The starting design was a 73-residue, four-helix minibinder set against bacterial integration host factor subunit beta, part of a DNA-bending protein.

Target: MIRSELIQKLADENPGLTLPEVERIVDLFFKEIVDRLASGGRVELRGFGAFTTRARDARTGRNPRTGEQVPVSAKRVPYFKPGKEMRERLNADHED

Starting design: SLELAAELFAILAAIASDSPAERRAGYILFAKLIREEGEEPVRSLFGDPDDEEGQEVFRSLKAIGERAYRRSQ

Backbone model:
Amino acid sequence: MIRSELIQKLADENPGLTLPEVERIVDLFFKEIVDRLASGGRVELRGFGAFTTRARDARTGRNPRTGEQVPVSAKRVPYFKPGKEMRERLNADHED
Amino acid sequence: SLELAAELFAILAAIASDSPAERRAGYILFAKLIREEGEEPVRSLFGDPDDEEGQEVFRSLKAIGERAYRRSQ
Repeated sequence: MIRSELIQKLADENPGLTLPEVERIVDLFFKEIVDRLASGGRVELRGFGAFTTRARDARTGRNPRTGEQVPVSAKRVPYFKPGKEMRERLNADHED
Repeated sequence: SLELAAELFAILAAIASDSPAERRAGYILFAKLIREEGEEPVRSLFGDPDDEEGQEVFRSLKAIGERAYRRSQ
């Protein structure tokens, strides 16, 4: 969905690129983001915020059928931390 | 998922644009992302339910995106 929209936009803006070349650029864009987050790095939108990961503590959950406690392993989850400019943009666009 | 986060990053980059057309496209795509993935997976990327700052941003994006999506139909 978003991938196909980005492919179309780049093709329109860069008529000197073939469709396979545009698709490769888009694939590399998404791969770089995924790899950076998977390695514990951050991906920033200057002033608008950043994606990072954060640890979720290991804990005990419950089986909803039996009520038995089951372990839930610790893991890292992606998280967007909004920045000042994001809130300013949303306030400006809310009134439309 | 990390793939969902990457998709959201691209949408937020469009919303961060100085181009009103790109911002509108970004808002429409945010609404489409919610429709395709469900609200909860997308909301969780903005923090836990008690993260008031993140959840406020999510609600604002959802409201603006939904309005833009309806106007595009």

All structures here were modeled, so every effect on binding is a prediction, not a measurement.

The binder's first helix lay along a hydrophobic surface, with F9 nestled among target residues including F29, I33, L45 and F51. Helix 2 reached both the target's N-terminal helix and its D93, helix 3 hydrogen-bonded to the backbone of target F80, and helix 4 ran past target L90 and H94. Each step made substitutions in the current lead, the best design up to that point.

## Step 1: A6Q, L12W, R71Y

A6Q, L12W and R71Y likely made the binder far looser than the starting design. No reliable bound arrangement emerged. A6 had fitted against target F30 and I33, and L12 against target F51, F80 and M86, while R71 only grazed target D96. Crowding along helix 1 is a plausible cause, and the starting design stayed.

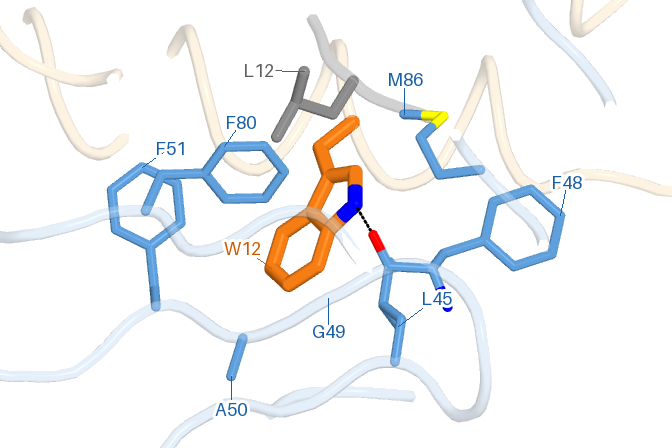
L12W near target F51, F80 and M86, with the old side chain gray, the new one orange and target residues blue. The close-ups each come from a single predicted structure, whose polar contacts are dashed; the text follows the consensus of the predictions, so the two can differ.

## Step 2: L33V, S44N, L61F

Honestly, the L33V, S44N and L61F mutant looked like a step backward in the prediction. The shorter V33 let go of target M1, and N44 lost a marginal touch on target P78. F61 kept target L90 and reached M86, but binder L12 and V57 lost their respective contacts with M86 and L90, suggesting that the ring displaced its neighbors.

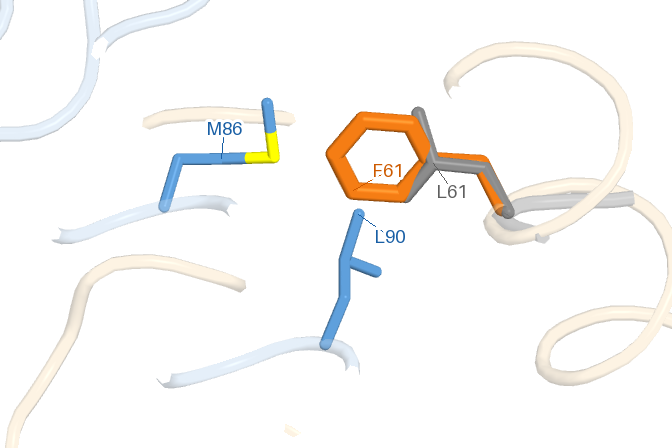
L61F beside target M86 and L90.

## Step 3: Y27F

Relative to the current lead, Y27F made the predicted interaction weaker. This helix 2 tyrosine had rested against target L90 and D93 and hydrogen-bonded to the aspartate. Phenylalanine kept only the leucine contact. Since the side chains differ by just a hydroxyl, that hydrogen bond probably mattered.

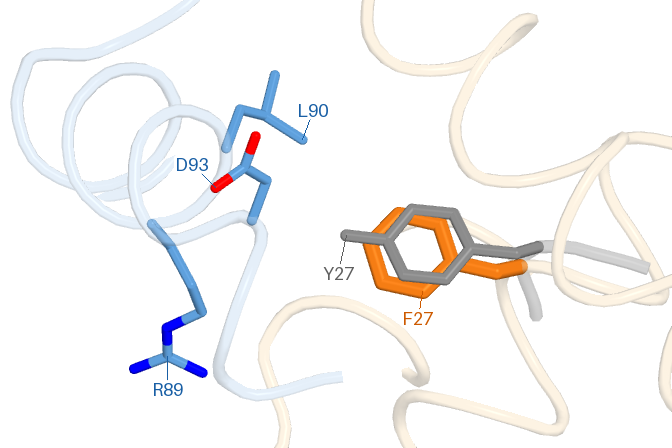
Y27F with target R89, L90 and D93.

## Step 4: L45M

Against the target, L45M made for a better predicted binder. In helix 3, methionine preserved the contact with target P78 and the backbone hydrogen bond to target F80, and its longer, flexible chain also reached target F51. Binder L12 gave up that ring, while E53 settled against target R87. The extra reach seems to have suited this hydrophobic patch, and the variant became the current lead.

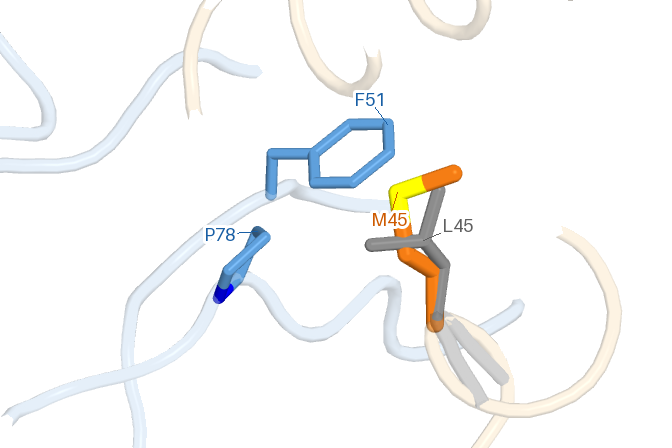
L45M next to target F51 and P78.

## Step 5: E3W, A5M, A16W

Introduced together, E3W, A5M and A16W severely compromised the predicted affinity. The binder could no longer be placed with confidence. E3 had only brushed target V34, but A5 had sat against target F51 and P78, and A16 against target F48. Those helix 1 alanines may have occupied spaces too tight for such large replacements.

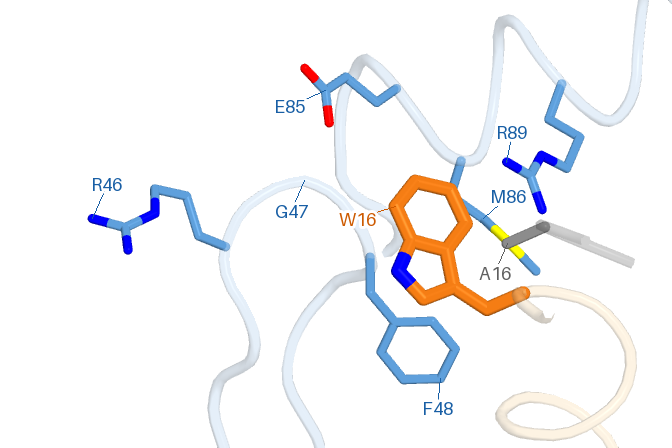
A16W among target F48, M86 and R89.

## Step 6: S60M

S60M likely left the binder neither tighter nor looser than the current lead. Serine and methionine both leaned on target L90 from helix 4. The added hydrophobic length found no new partner, and the substitution was not kept.

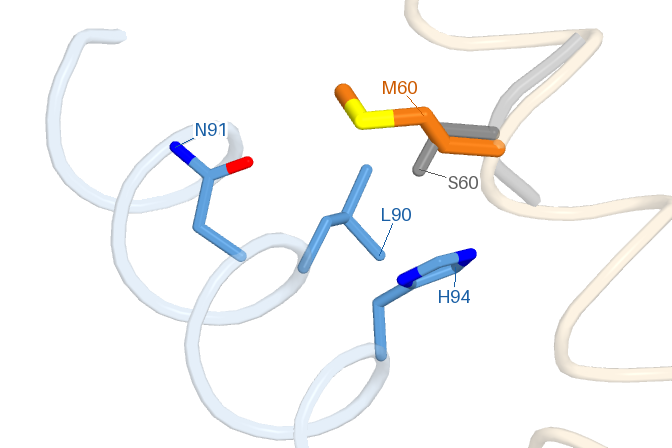
S60M near target L90, N91 and H94.

## Step 7: Y27S, D51L, R67Q

The Y27S, D51L and R67Q mutant looked, as modeled, like a big step backward. Each position lost a hydrogen bond: Y27 to target D93, D51 to target Y79, and R67 to the backbone of target D93. None of the replacements made a lasting contact. The result agreed with step 3, though it cannot be pinned on Y27S alone.

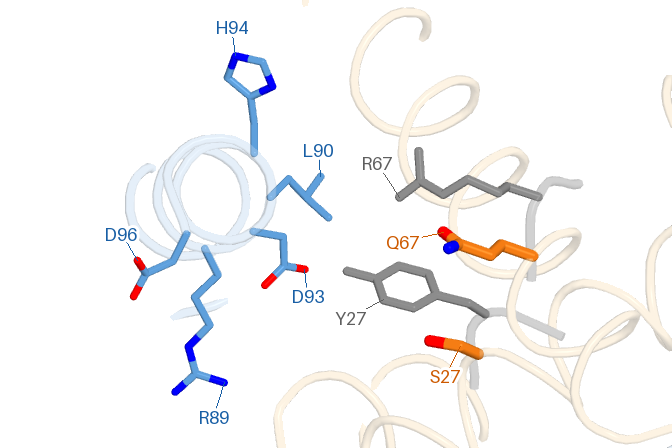
Y27S and R67Q around target L90, D93 and H94.

## Step 8: E3N, K32N, M45L

Compared with the current lead, E3N, K32N and M45L weakened the computed interaction. Position 3 stayed at the fringe of target V34. N32 lost the lysine's salt bridge to target E5 and its contact with target M1. Returning to leucine at 45 surrendered target F51, reversing the substitution favored in step 4.

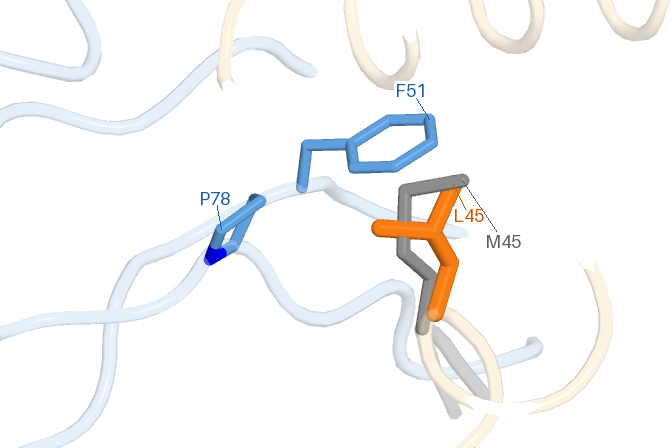
M45L beside target F51 and P78.

## Step 9: A5E, E7F, F9W

A5E, E7F and F9W made for a far worse predicted binder. There was no trustworthy complex to inspect. F9 had filled the hydrophobic pocket around target I33, L45 and F51, where tryptophan may not fit, and A5E put a charge where alanine had met target F51 and P78. E7F also altered a contact with target I2, so the blame remains unassigned.

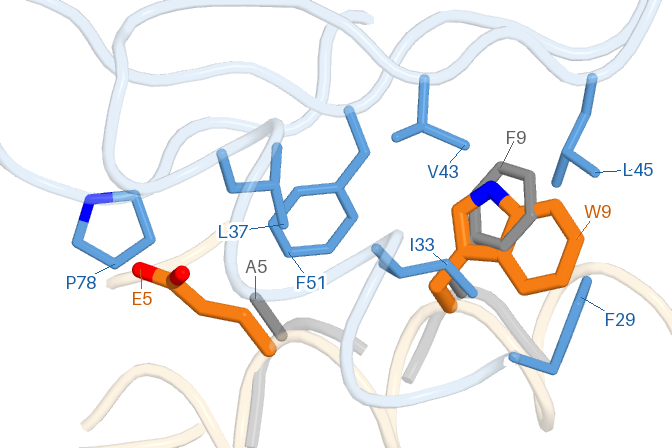
F9W and A5E with target F29, I33, L45, F51 and P78.

## Step 10: S17W, Y27E, R67S

With S17W, Y27E and R67S in the binder, the expected affinity was badly compromised. The loop at position 17 lost its backbone hydrogen bond to target R89, and positions 27 and 67 again released target D93. A glutamate near that aspartate may also have been repelled.

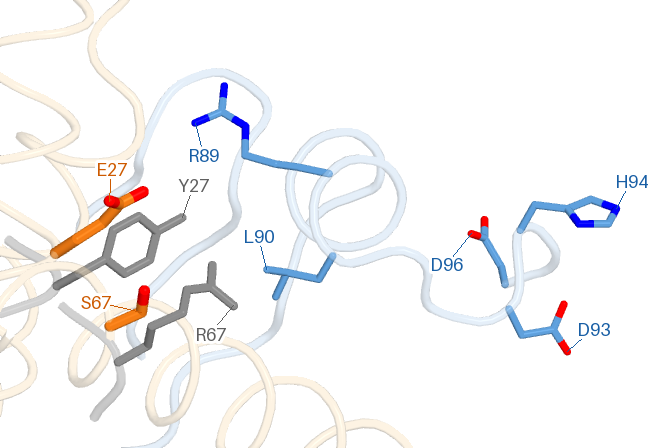
Y27E and R67S near target R89, L90 and D93.

## Step 11: A5V, I11M, E36D

A5V, I11M and E36D likely made a looser binder than the current lead. M11 still met target I2, D36 still met target M1, and V5 added target L37. However, binder L2 lost that same leucine and M45 lost target F51. The branched valine may have gained its contact at its neighbors' expense.

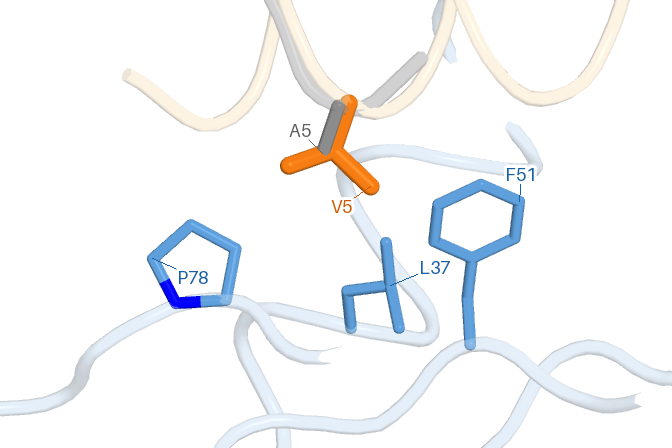
A5V among target L37, F51 and P78.

## Step 12: E7L, A16N, E53D

Frankly, the E7L, A16N and E53D mutant looked like a major setback in the prediction. L7 added target F30, and N16 kept alanine's contacts with target F48 and R89. But the shorter D53 lost the salt bridge from helix 4 to target R87, and binder E22 lost its bridge to target K9. Those losses may have outweighed the new packing.

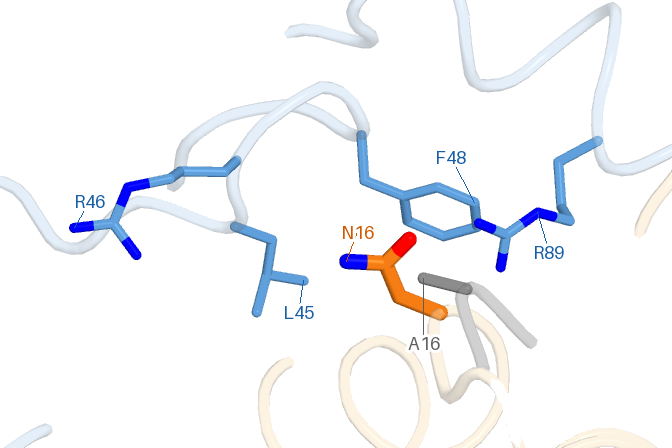
A16N with target L45, R46, F48 and R89.

## Step 13: R71E

Relative to the current lead, R71E made the modeled interaction neither stronger nor weaker. Reversing this charge near the end of helix 4 removed a salt bridge to D96, the target's last residue. Such a peripheral pairing was probably worth little. The lead kept R71.

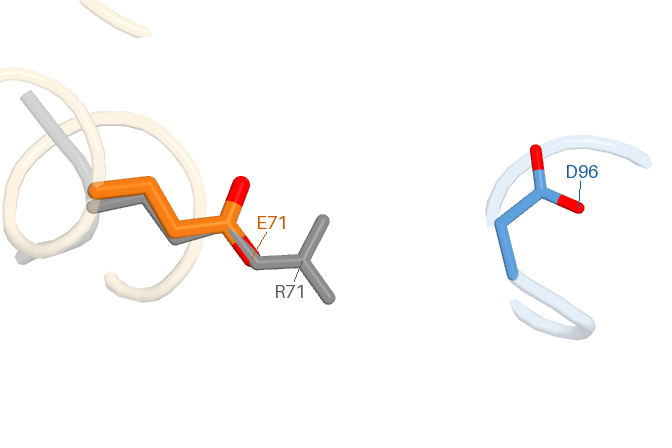
R71E and target D96.

## Step 14: I11W

Against this target, I11W made for a worse predicted binder. Tryptophan held on to target I2 and extended to target L6, but binder E22 lost its salt bridge to target K9, and L29 came off target E5. The bulky ring on helix 1 may have disturbed how helix 2 met the target's N-terminal helix.

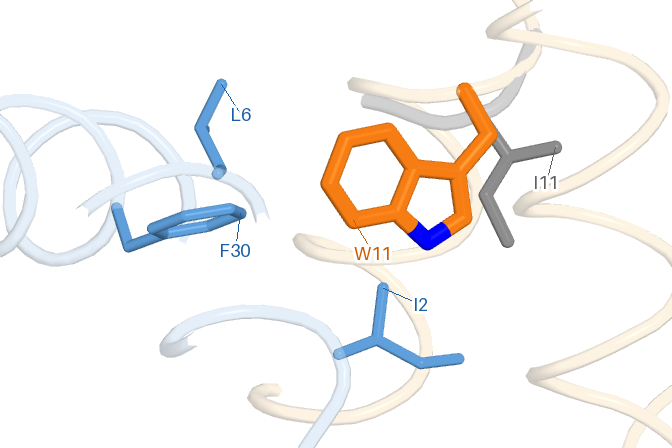
I11W near target I2, L6 and F30.

## Step 15: I11M, L12F, L61F

Introducing I11M, L12F and L61F sharply reduced the computed affinity. M11 scarcely reached target I2, and F12 traded target M86 for F51. As in step 2, F61 picked up target M86 while binder V57 lost target L90. Aromatic rings may be too bulky for this leucine-lined part of the interface, though neither was tested alone.

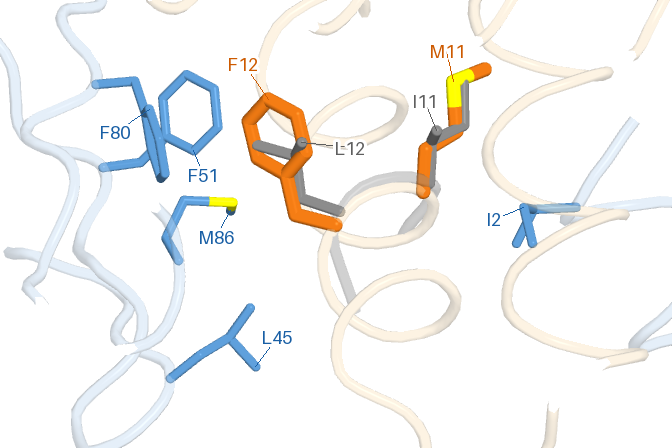
L12F and I11M with target I2, F51, F80 and M86.

## Step 16: E3M, L29F, I64L

E3M, L29F and I64L likely made the binder tighter than the current lead. Where glutamate had hardly engaged, M3 lay against target F30, a natural partner for a nonpolar chain. F29 retained target I2 and E5, and L64 retained target L90, D93 and H94, while nearby S60 gained hydrogen bonding to that histidine. Either region could explain the gain, and all three substitutions were carried forward.

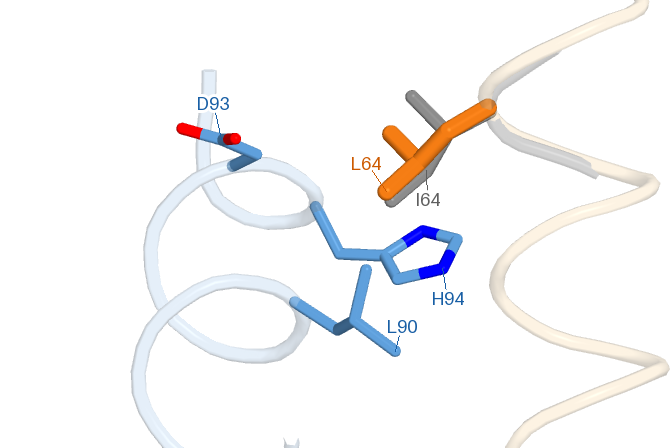
I64L beside target L90, D93 and H94.

## Step 17: A14L, S17H, K62F

The A14L, S17H and K62F mutant looked like an improvement in the modeling. L14 reached target K9, whose long aliphatic stem can accommodate a leucine. H17 preserved the backbone hydrogen bond to target R89, and F62, like the lysine before it, had no stable target contact. Elsewhere, binder E7 gained target F30, F9 regained target F29, and R23 re-formed its salt bridge to target D93. The trio entered the lead together, with individual contributions unresolved.

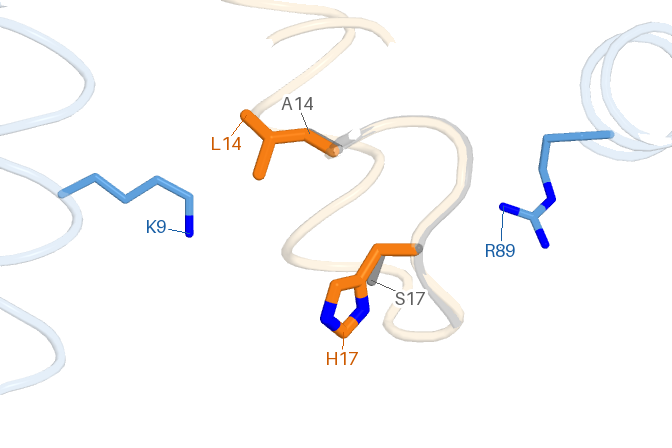
S17H and A14L with target K9 and R89.

## Step 18: A25L, D48T, R67K

Relative to the current lead, A25L, D48T and R67K weakened the predicted interaction. L25 simply kept alanine's contact with target K9. T48 lost the loop's salt bridge to target R54, and K67, although still positive, did not reproduce arginine's hydrogen bond to the backbone of target D93. These polar losses may have contributed, as may M45 slipping off target F51.

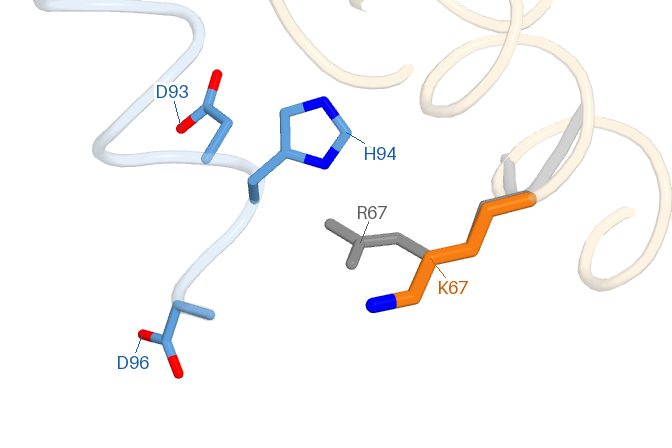
R67K near target D93, H94 and D96.

## Step 19: E7Q, I15L, D48N

E7Q, I15L and D48N made for a worse binder in the prediction. Q7 added target M1 and a hydrogen bond to the backbone of target I2, and L15 reached target F48. Yet the neutral N48 lost the salt bridge to target R54, and M45 again left target F51. The echo of step 18 suggests that those interactions counted for more than the new ones.

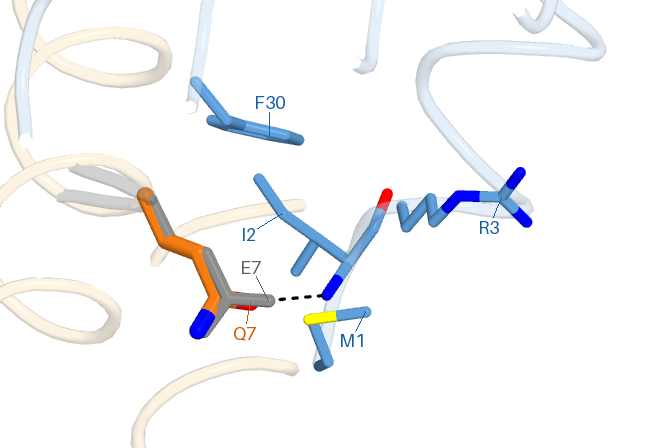
E7Q among target M1, I2, R3 and F30.

## The final design and what the target wants

The best design was the lead from step 17, predicted to be far better than the start. It carried E3M, A14L, S17H, L29F, L45M, K62F and I64L.

Final design: SLMLAAELFAILALIAHDSPAERRAGYIFFAKLIREEGEEPVRSMFGDPDDEEGQEVFRSLFALGERAYRRSQ

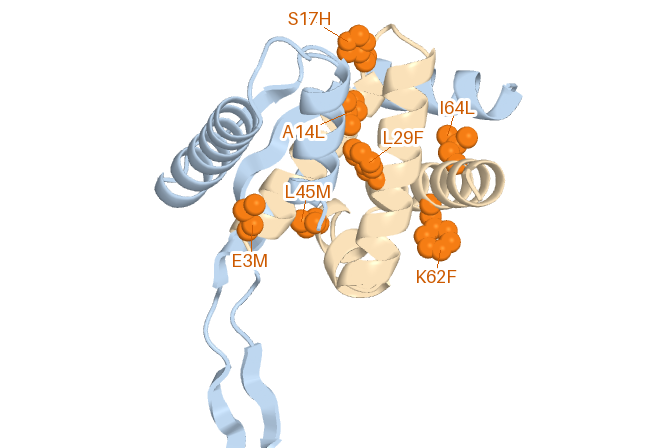
The final complex, with the target pale blue, the binder pale orange and side chains that differ from the start as orange spheres.

The predictions favored a closely fitted hydrophobic face on helix 1: phenylalanine at 9, aliphatic residues at 11 and 12, and alanines at 5, 6 and 16. Methionine at 45, reaching target F51, was the only gain traced to a single substitution. Nonpolar side chains at the previously underused positions 3 and 14 also belonged to improved designs, though only in combination with other substitutions.

Around that core, the models favored specific polar partners. The clearest was tyrosine at 27, hydrogen-bonded to target D93. Grouped substitutions also pointed to arginine at 67 for the same residue's backbone, aspartate at 48 for target R54, and lysine at 32 for target E5. Leucines at 61 and 64 covered target L90.

The predictions argued against adding bulk or charge to the already fitted part of helix 1, placing phenylalanine at 61, and trimming away those polar partners. A new contact often came with losses nearby, so the favored approach was to reach unused hydrophobic surface while keeping the existing fit largely intact.